Mutating a nanobody against arsenate reductase

The target is arsenate reductase from Chryseobacterium koreense: MITLLHNNSCSKSRCVFDYLEAEKIPYELVDFVNHPVSEQFLKSVLQKLNLPVEALIRKNEMLFQEQFAQKDISEEEWIKILIENPELMQRPILIKEEAAIIGRPFEKVVEFLKK

The starting nanobody, numbered sequentially rather than by an antibody scheme: QVQLQESGGGLVQPGGSLRLSCAASGRTDNIDAASWFRQAPGKEREFVATALWREDYSFYADSVQGRFTVSRDNAKNTVYLQMNSLKPEDTAVYYCAIMLDDPDDDDNRYWGQGTQVTVSS

Modelled complex:
Amino acid sequence: MITLLHNNSCSKSRCVFDYLEAEKIPYELVDFVNHPVSEQFLKSVLQKLNLPVEALIRKNEMLFQEQFAQKDISEEEWIKILIENPELMQRPILIKEEAAIIGRPFEKVVEFLKK
Amino acid sequence: QVQLQESGGGLVQPGGSLRLSCAASGRTDNIDAASWFRQAPGKEREFVATALWREDYSFYADSVQGRFTVSRDNAKNTVYLQMNSLKPEDTAVYYCAIMLDDPDDDDNRYWGQGTQVTVSS
């Protein structure tokens, strides 16, 4: 089962959505903007990504630069911040049973799903 | 800033063919994918086809699968849509869209002005 962490206002997230629909790949959509994920879920996603939490932080956002860029923040605290401020969370994310990727660039998505 | 110029629309009879072109100019050095969308009167814009820019892979909406072919010419920064076996249901304004692979920009999809395709007997 494929899970898509999706932000409907993000063009790259919508592109992956269109791909899954067009190729009829079964998936579950998680709209983390309107239905915040749990800390346990995001920790499991980071484990499957095999990446530090910093990889999920969108540092070009004004919120990051104004409030967080100059602070020494633990991984545990970042997880809470990302859940509470979904605009800071990198998207889309594709999740399989044992692995996950950040869905950028798009050829990485195709390779991950082996279509 | 990316500018898109579409061409090739027109009036065609059912069963006919048209070839759409979309030329991209400006900051085009990092294209990720090129897509076609369409919008019929009173309906929402719908996905038609996408070609990956750096891989030889394309995918299509069910309604056009087997009839439409998307392709691209990377040297000319141009994407094409070959539309065969056209049906009245294909009547719409067709839009080209280009997505850049820019890690600093989340809304990096650019749109053309659209070109009208009308399939009528």

All structures and binding outcomes here are computed, not measured.

What does Phe59Pro/Asp105Ser/Asp106Glu do to the starting nanobody, the first template? In CDR2, Phe59 lies against target Asp18, Tyr19, Ala22 and Phe106. In CDR3, Asp105 only grazes the target, while Asp106 forms salt bridges with target Arg58, Arg91 and Arg104.

Result: Computed binding drops sharply, and no reliable complex emerges. Losing the Phe59 ring is a plausible cause, but the mutations cannot be separated.

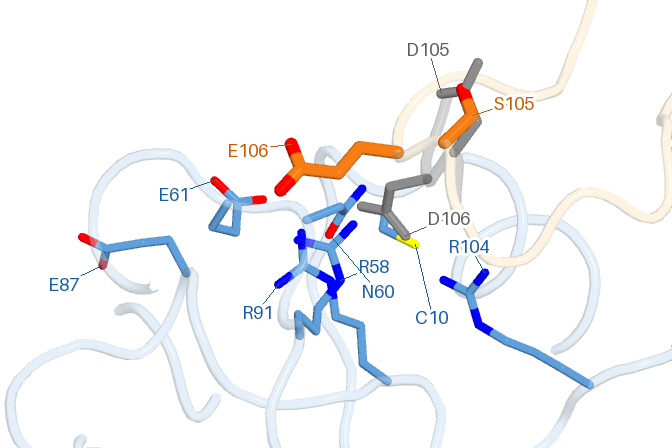
Asp106Glu and Asp105Ser, overlaid on the earlier pose near target Arg58, Arg91 and Arg104, with old side chains gray, new ones orange and target residues blue. Dashes in these pictures mark polar contacts in a single prediction; the text goes by what most predictions agree on, which may be fewer bonds.

How does Tyr57Phe fare? This CDR2 tyrosine rests on target Tyr19 and Val110 and hydrogen-bonds to target Glu23.

Result: Predicted affinity is lower, so the template stays. Phenylalanine keeps the nonpolar contacts but lacks the hydroxyl that bonds to Glu23, the likely cost in this setting.

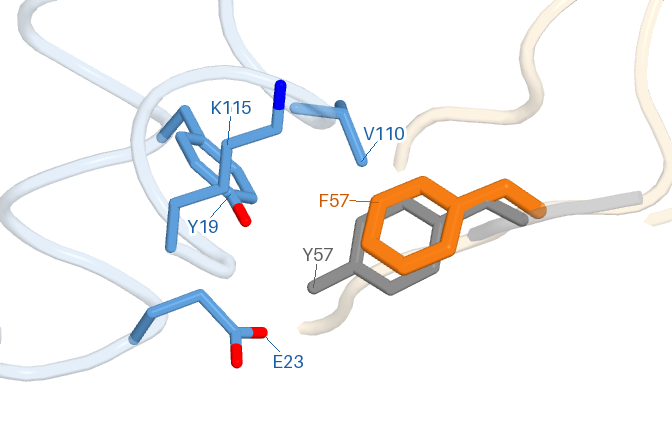
Tyr57Phe with target Tyr19, Glu23 and Val110.

What about Ser58Ala? Ser58, in CDR2, only brushes target Glu23.

Result: Computed binding is essentially unchanged, and the mutation is not kept. Alanine is just as peripheral, suggesting the hydroxyl contributes little.

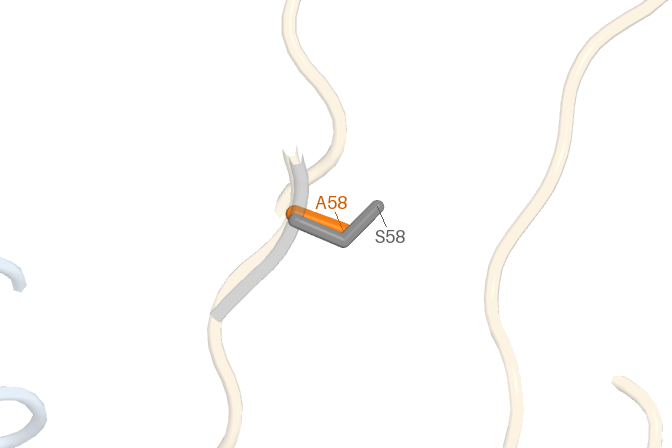
Ser58Ala, with no target residue near enough to draw.

Does Leu100Phe make a difference? Leu100, in CDR3, meets target Lys12 through a backbone hydrogen bond.

Result: The design outperforms the template in silico and replaces it. The backbone bond persists, and the ring adds no contact of its own. Nanobody Asp107, however, gains salt bridges to target Arg58 and Arg91 and a backbone hydrogen bond to target Ser11, while nanobody Asp106 releases Arg91. The ring may act indirectly, by reshaping the loop.

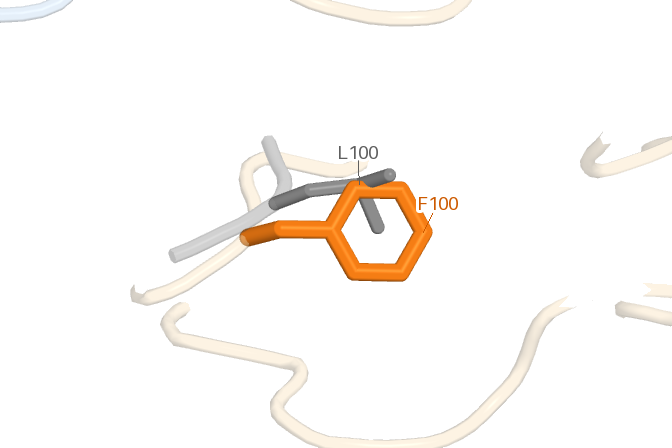
Leu100Phe, with no target residue within drawing range.

What follows from Tyr57Trp/Phe59Trp/Asp104Tyr? Tyr57 touches target Tyr19, Glu23, Val110 and Lys114, and Phe59 covers target Asp18, Tyr19, Ala22 and Phe106. Asp104, in CDR3, has a backbone hydrogen bond to target Asn60.

Result: Predicted affinity is much lower, and the design is dropped. Trp57 loses Tyr19 and Glu23, Trp59 loses Asp18 and Ala22, and Tyr104 merely skims Asn60. The larger rings may fit poorly against the target's helices, though no single mutation can be blamed.

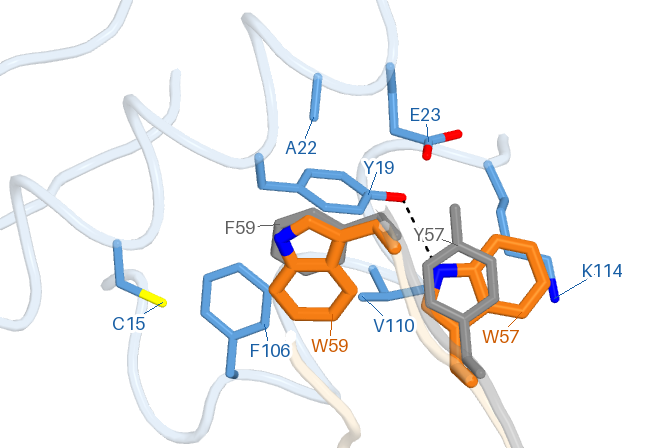
Phe59Trp and Tyr57Trp with target Tyr19, Glu23, Phe106 and Val110.

How does Glu55Arg/Tyr57Phe/Arg109Gln compare? Glu55, in CDR2, sits against the like-charged target Glu107. Tyr57 still bonds to target Glu23, and Arg109, in CDR3, lightly touches target Ser11 and Cys15.

Result: Computed binding goes up, making this the template. Arg55 forms a salt bridge with target Glu111, despite target Lys114 nearby, and Gln109 settles against Ser11. Phe57 again gives up the Glu23 bond. Since Tyr57Phe alone was unfavorable, the gain probably comes from the other mutations, perhaps through relief of charge repulsion.

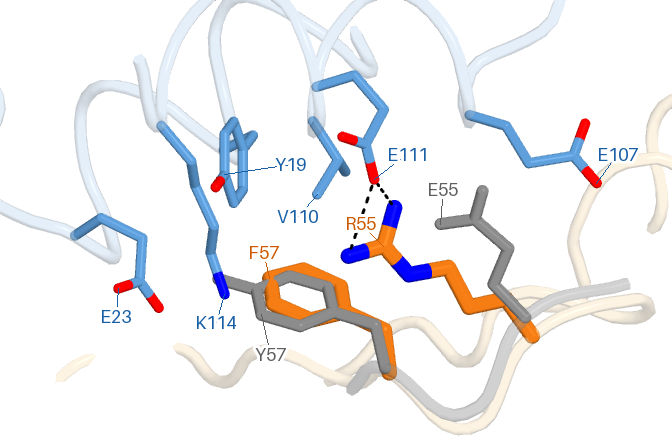
Tyr57Phe and Glu55Arg with target Tyr19, Glu23, Glu107 and Glu111.

What happens with Asp104Glu? Asp104 has only its backbone hydrogen bond to target Asn60.

Result: The design performs about as well in silico and is not adopted. Glu104 has just a glancing contact with Asn60, so that bond appears dispensable.

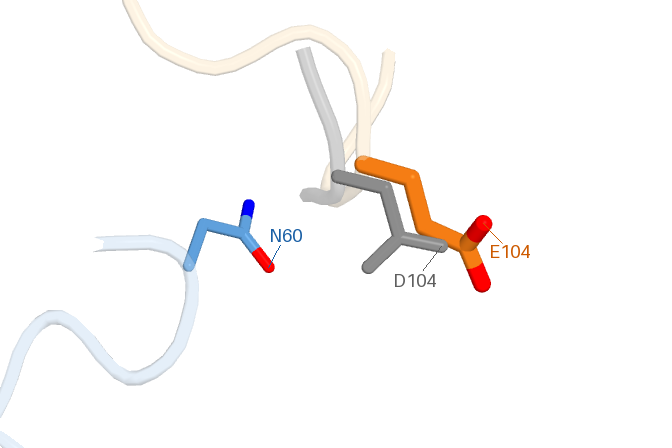
Asp104Glu beside target Asn60.

What is the effect of Phe59Leu? In this template, the ring contacts target Asp18, Tyr19 and Phe106.

Result: Computed binding goes down steeply, and Phe59 stays. Leucine keeps Tyr19 but trades Asp18 and Phe106 for target Ala22 and Glu23. Being hydrophobic is apparently insufficient here: the site seems to need a flat ring of phenylalanine's size.

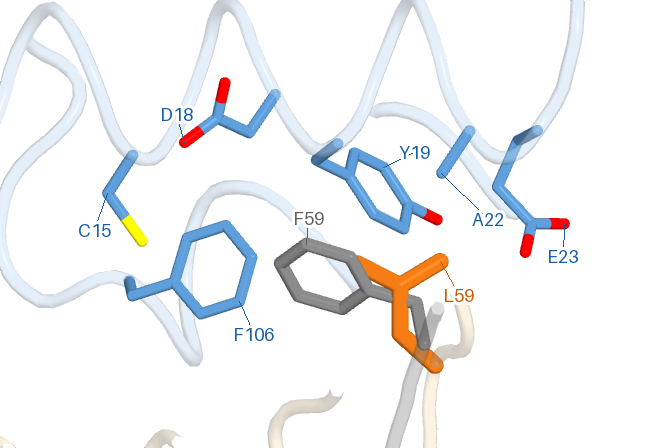
Phe59Leu with target Asp18, Tyr19, Ala22, Glu23 and Phe106.

How does Asp32Trp/Phe57Met/Gln109Asn perform? Asp32, in CDR1, lies against target Pro105 and Phe106 and hydrogen-bonds to the latter's backbone, close to target Glu107. Phe57 touches target Tyr19, Val110 and Lys114, and Gln109 touches target Ser11.

Result: It underperforms badly in silico and is discarded. Trp32 contacts target Lys12, Cys15 and Phe106 but loses the hydrogen bond, while nanobody Met99 parts from Lys12. Met57 and Asn109 retain most of the old contacts, so the bulky tryptophan is the main suspect, though it is not tested alone.

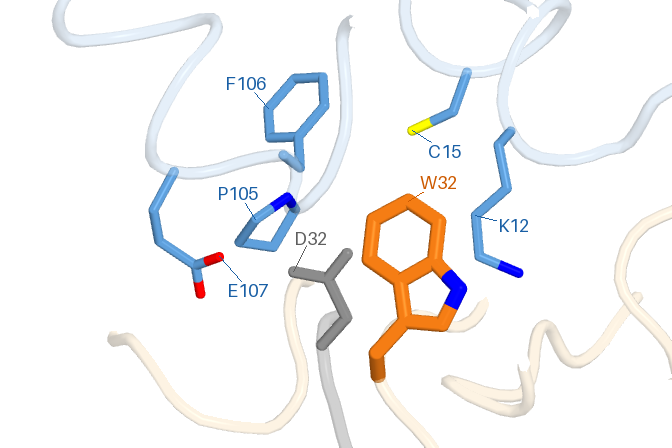
Asp32Trp with target Lys12, Cys15, Pro105 and Phe106.

What does Arg55Ile change? Arg55 pairs with target Glu111 and lies near the positive target Lys114.

Result: Predicted affinity holds roughly level, and the template stands. Isoleucine leans on target Glu107 and makes no salt bridge. This suggests that avoiding a negative charge here matters more than supplying a positive one.

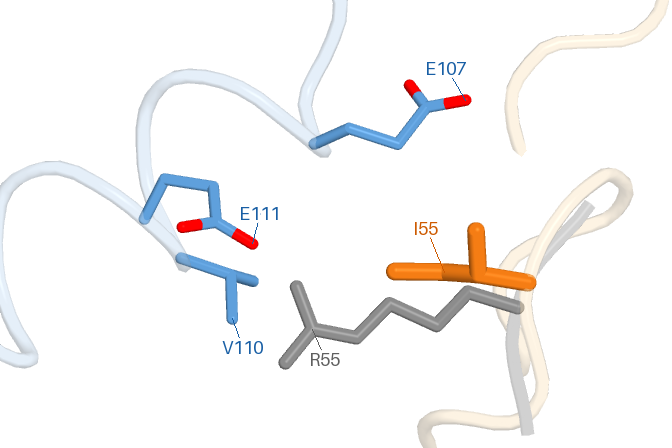
Arg55Ile with target Glu107, Val110 and Glu111.

And Ala33Val? Ala33, in CDR1, has no consistent contact with the target.

Result: Predicted affinity is higher, and this becomes the template. Val33 reaches target Phe106, while neighboring Asp32 eases off that ring and forms a salt bridge with target Lys12. The added methyl groups probably fill a small gap beside the aromatic surface.

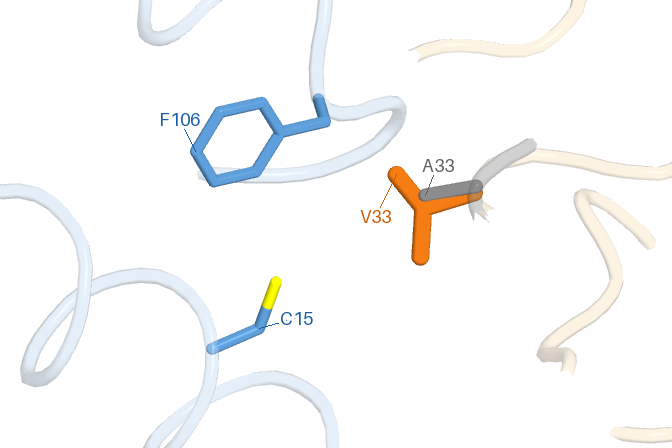
Ala33Val with target Cys15 and Phe106.

What comes of Phe59Gly/Asp106Ala/Asp107Ser? Phe59 spans target Asp18, Tyr19 and Phe106. Both nanobody aspartates pair with target Arg58 and Arg104, and Asp107 also engages target Arg91, Cys10 and Ser11.

Result: Computed binding falls a long way, the nanobody shifts position, and the design is set aside. Gly59 scarcely reaches Asp18. Ala106 keeps a backbone hydrogen bond to Arg104, and Ser107 bonds to Arg58 and target Gln90, but their salt bridges are gone. Losing the ring, the charges or both could be responsible.

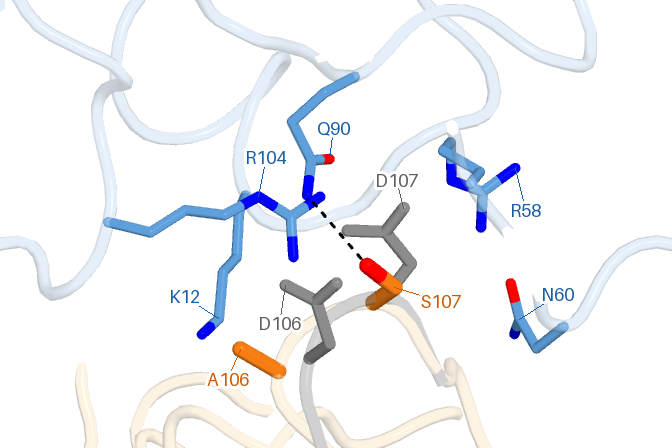
Asp107Ser and Asp106Ala near target Arg58, Gln90 and Arg104, with the old nanobody overlaid on the new pose.

How does Asp32Trp/Thr50Val/Arg54Tyr turn out? Asp32 bonds to target Lys12 and the backbone of target Phe106. In CDR2, Thr50 grazes target Cys15, and Arg54 forms a salt bridge with target Glu107.

Result: The design underperforms heavily in silico, with no dependable binding position, so the template remains. Removing the charge pairs on either side of Phe106 may explain this, but the individual effects are unknown.

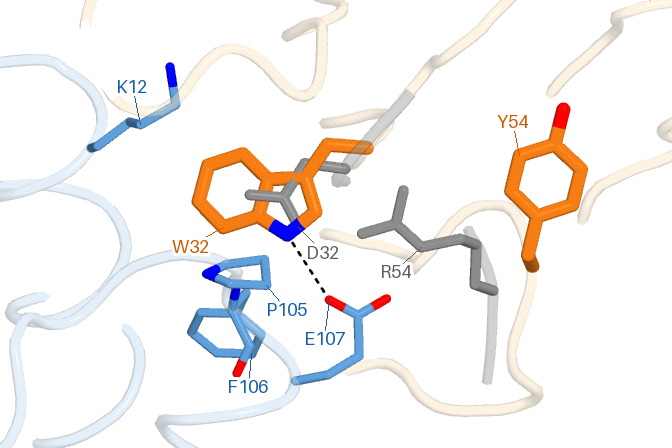
Asp32Trp and Arg54Tyr with target Lys12, Phe106 and Glu107.

What about Leu52Tyr/Arg55Lys/Asp107Gly? Leu52, in CDR2, rests against target Phe106 and Glu107, and Arg55 pairs with target Glu111. Nanobody Asp107 engages target Arg58, Arg91 and Arg104.

Result: Predicted affinity is far lower, and nothing is carried forward. Tyr52 leaves Phe106 and hydrogen-bonds to Glu107, which now pairs with Lys55 instead of nanobody Arg54. Gly107 makes only faint contact. Leaving the arginine cluster without this acid is a likely cost, though the CDR2 rearrangement may contribute.

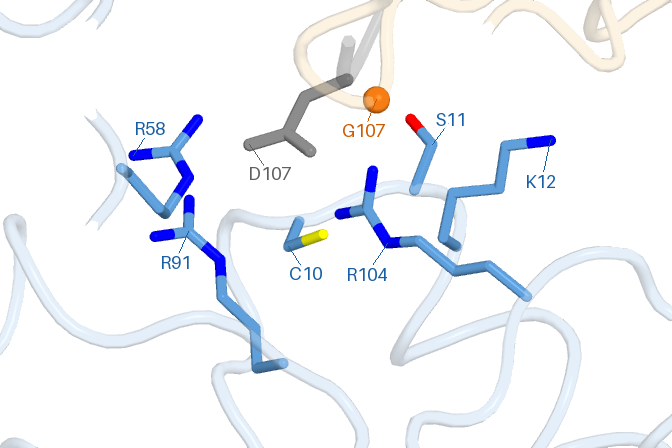
Asp107Gly with target Ser11, Arg58, Arg91 and Arg104.

Does Phe57Leu matter? Phe57 sits against target Tyr19 and Val110.

Result: Computed binding stays about the same, and the template is retained. Leucine keeps Val110 but loses Tyr19, implying that a ring is less important here than at position 59.

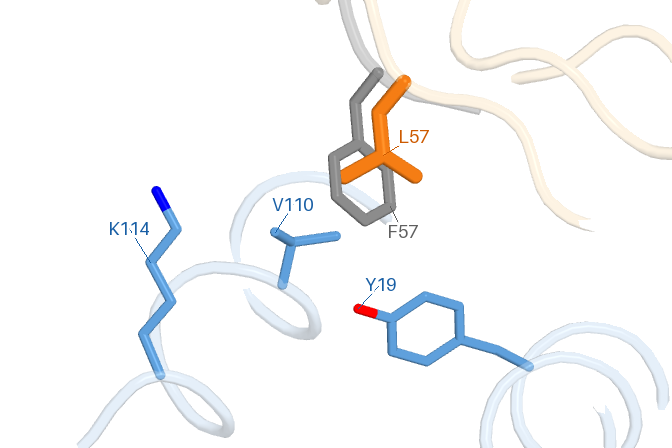
Phe57Leu with target Tyr19, Val110 and Lys114.

How does Asp29Phe/Phe57Tyr/Met99Leu fare? Asp29, in CDR1, has no lasting target contact, and Phe57 touches target Tyr19 and Val110. Met99, in CDR3, lies along target Ser11, Lys12 and Cys15.

Result: Computed binding goes down substantially, and the design is not kept. Phe29 finds no partner, Tyr57 regains target Glu23 but loses Val110, and Leu99 loses Cys15. Branched leucine may fit worse than flexible methionine, but the contacts do not clearly explain so large a drop.

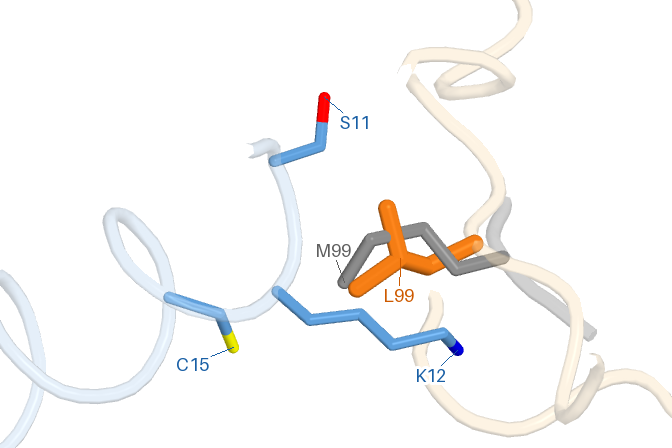
Met99Leu with target Ser11, Lys12 and Cys15.

The best design carries Ala33Val/Glu55Arg/Tyr57Phe/Leu100Phe/Arg109Gln and far outperforms the starting nanobody in silico, with a confidently predicted interface: QVQLQESGGGLVQPGGSLRLSCAASGRTDNIDVASWFRQAPGKEREFVATALWRRDFSFYADSVQGRFTVSRDNAKNTVYLQMNSLKPEDTAVYYCAIMFDDPDDDDNQYWGQGTQVTVSS

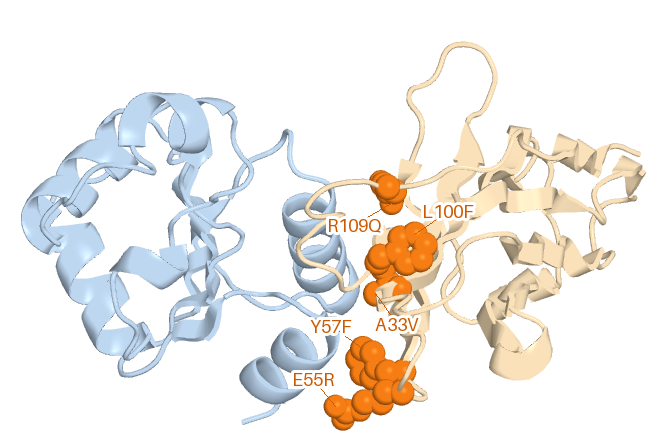
The final complex, with the target pale blue, the nanobody pale orange and the side chains that differ from the start as orange spheres.

What does this target want from a binder? The predictions favor nonpolar cover for target Tyr19 and Phe106, above all phenylalanine at nanobody position 59, supported by valine at 33 and Leu52. Position 57 accepts phenylalanine or leucine beside target Val110, although tyrosine is preferred in the starting context. Phenylalanine at 100 seems to help CDR3 present Asp106 and Asp107 to the target's arginine cluster of Arg58, Arg91 and Arg104.

The predictions also favor keeping nanobody Asp32 by target Lys12, nanobody Arg54 by target Glu107 and nanobody Met99 by target Cys15, though these residues, like Leu52 and the CDR3 acid pair, are changed only in combinations. Position 55 takes arginine or isoleucine, and the conservative swaps at 58 and 104 matter little. The changes to avoid are replacing Phe59 and, less certainly, neutralizing Asp107, placing tryptophan at 32 or facing target Glu107 with an acid at 55.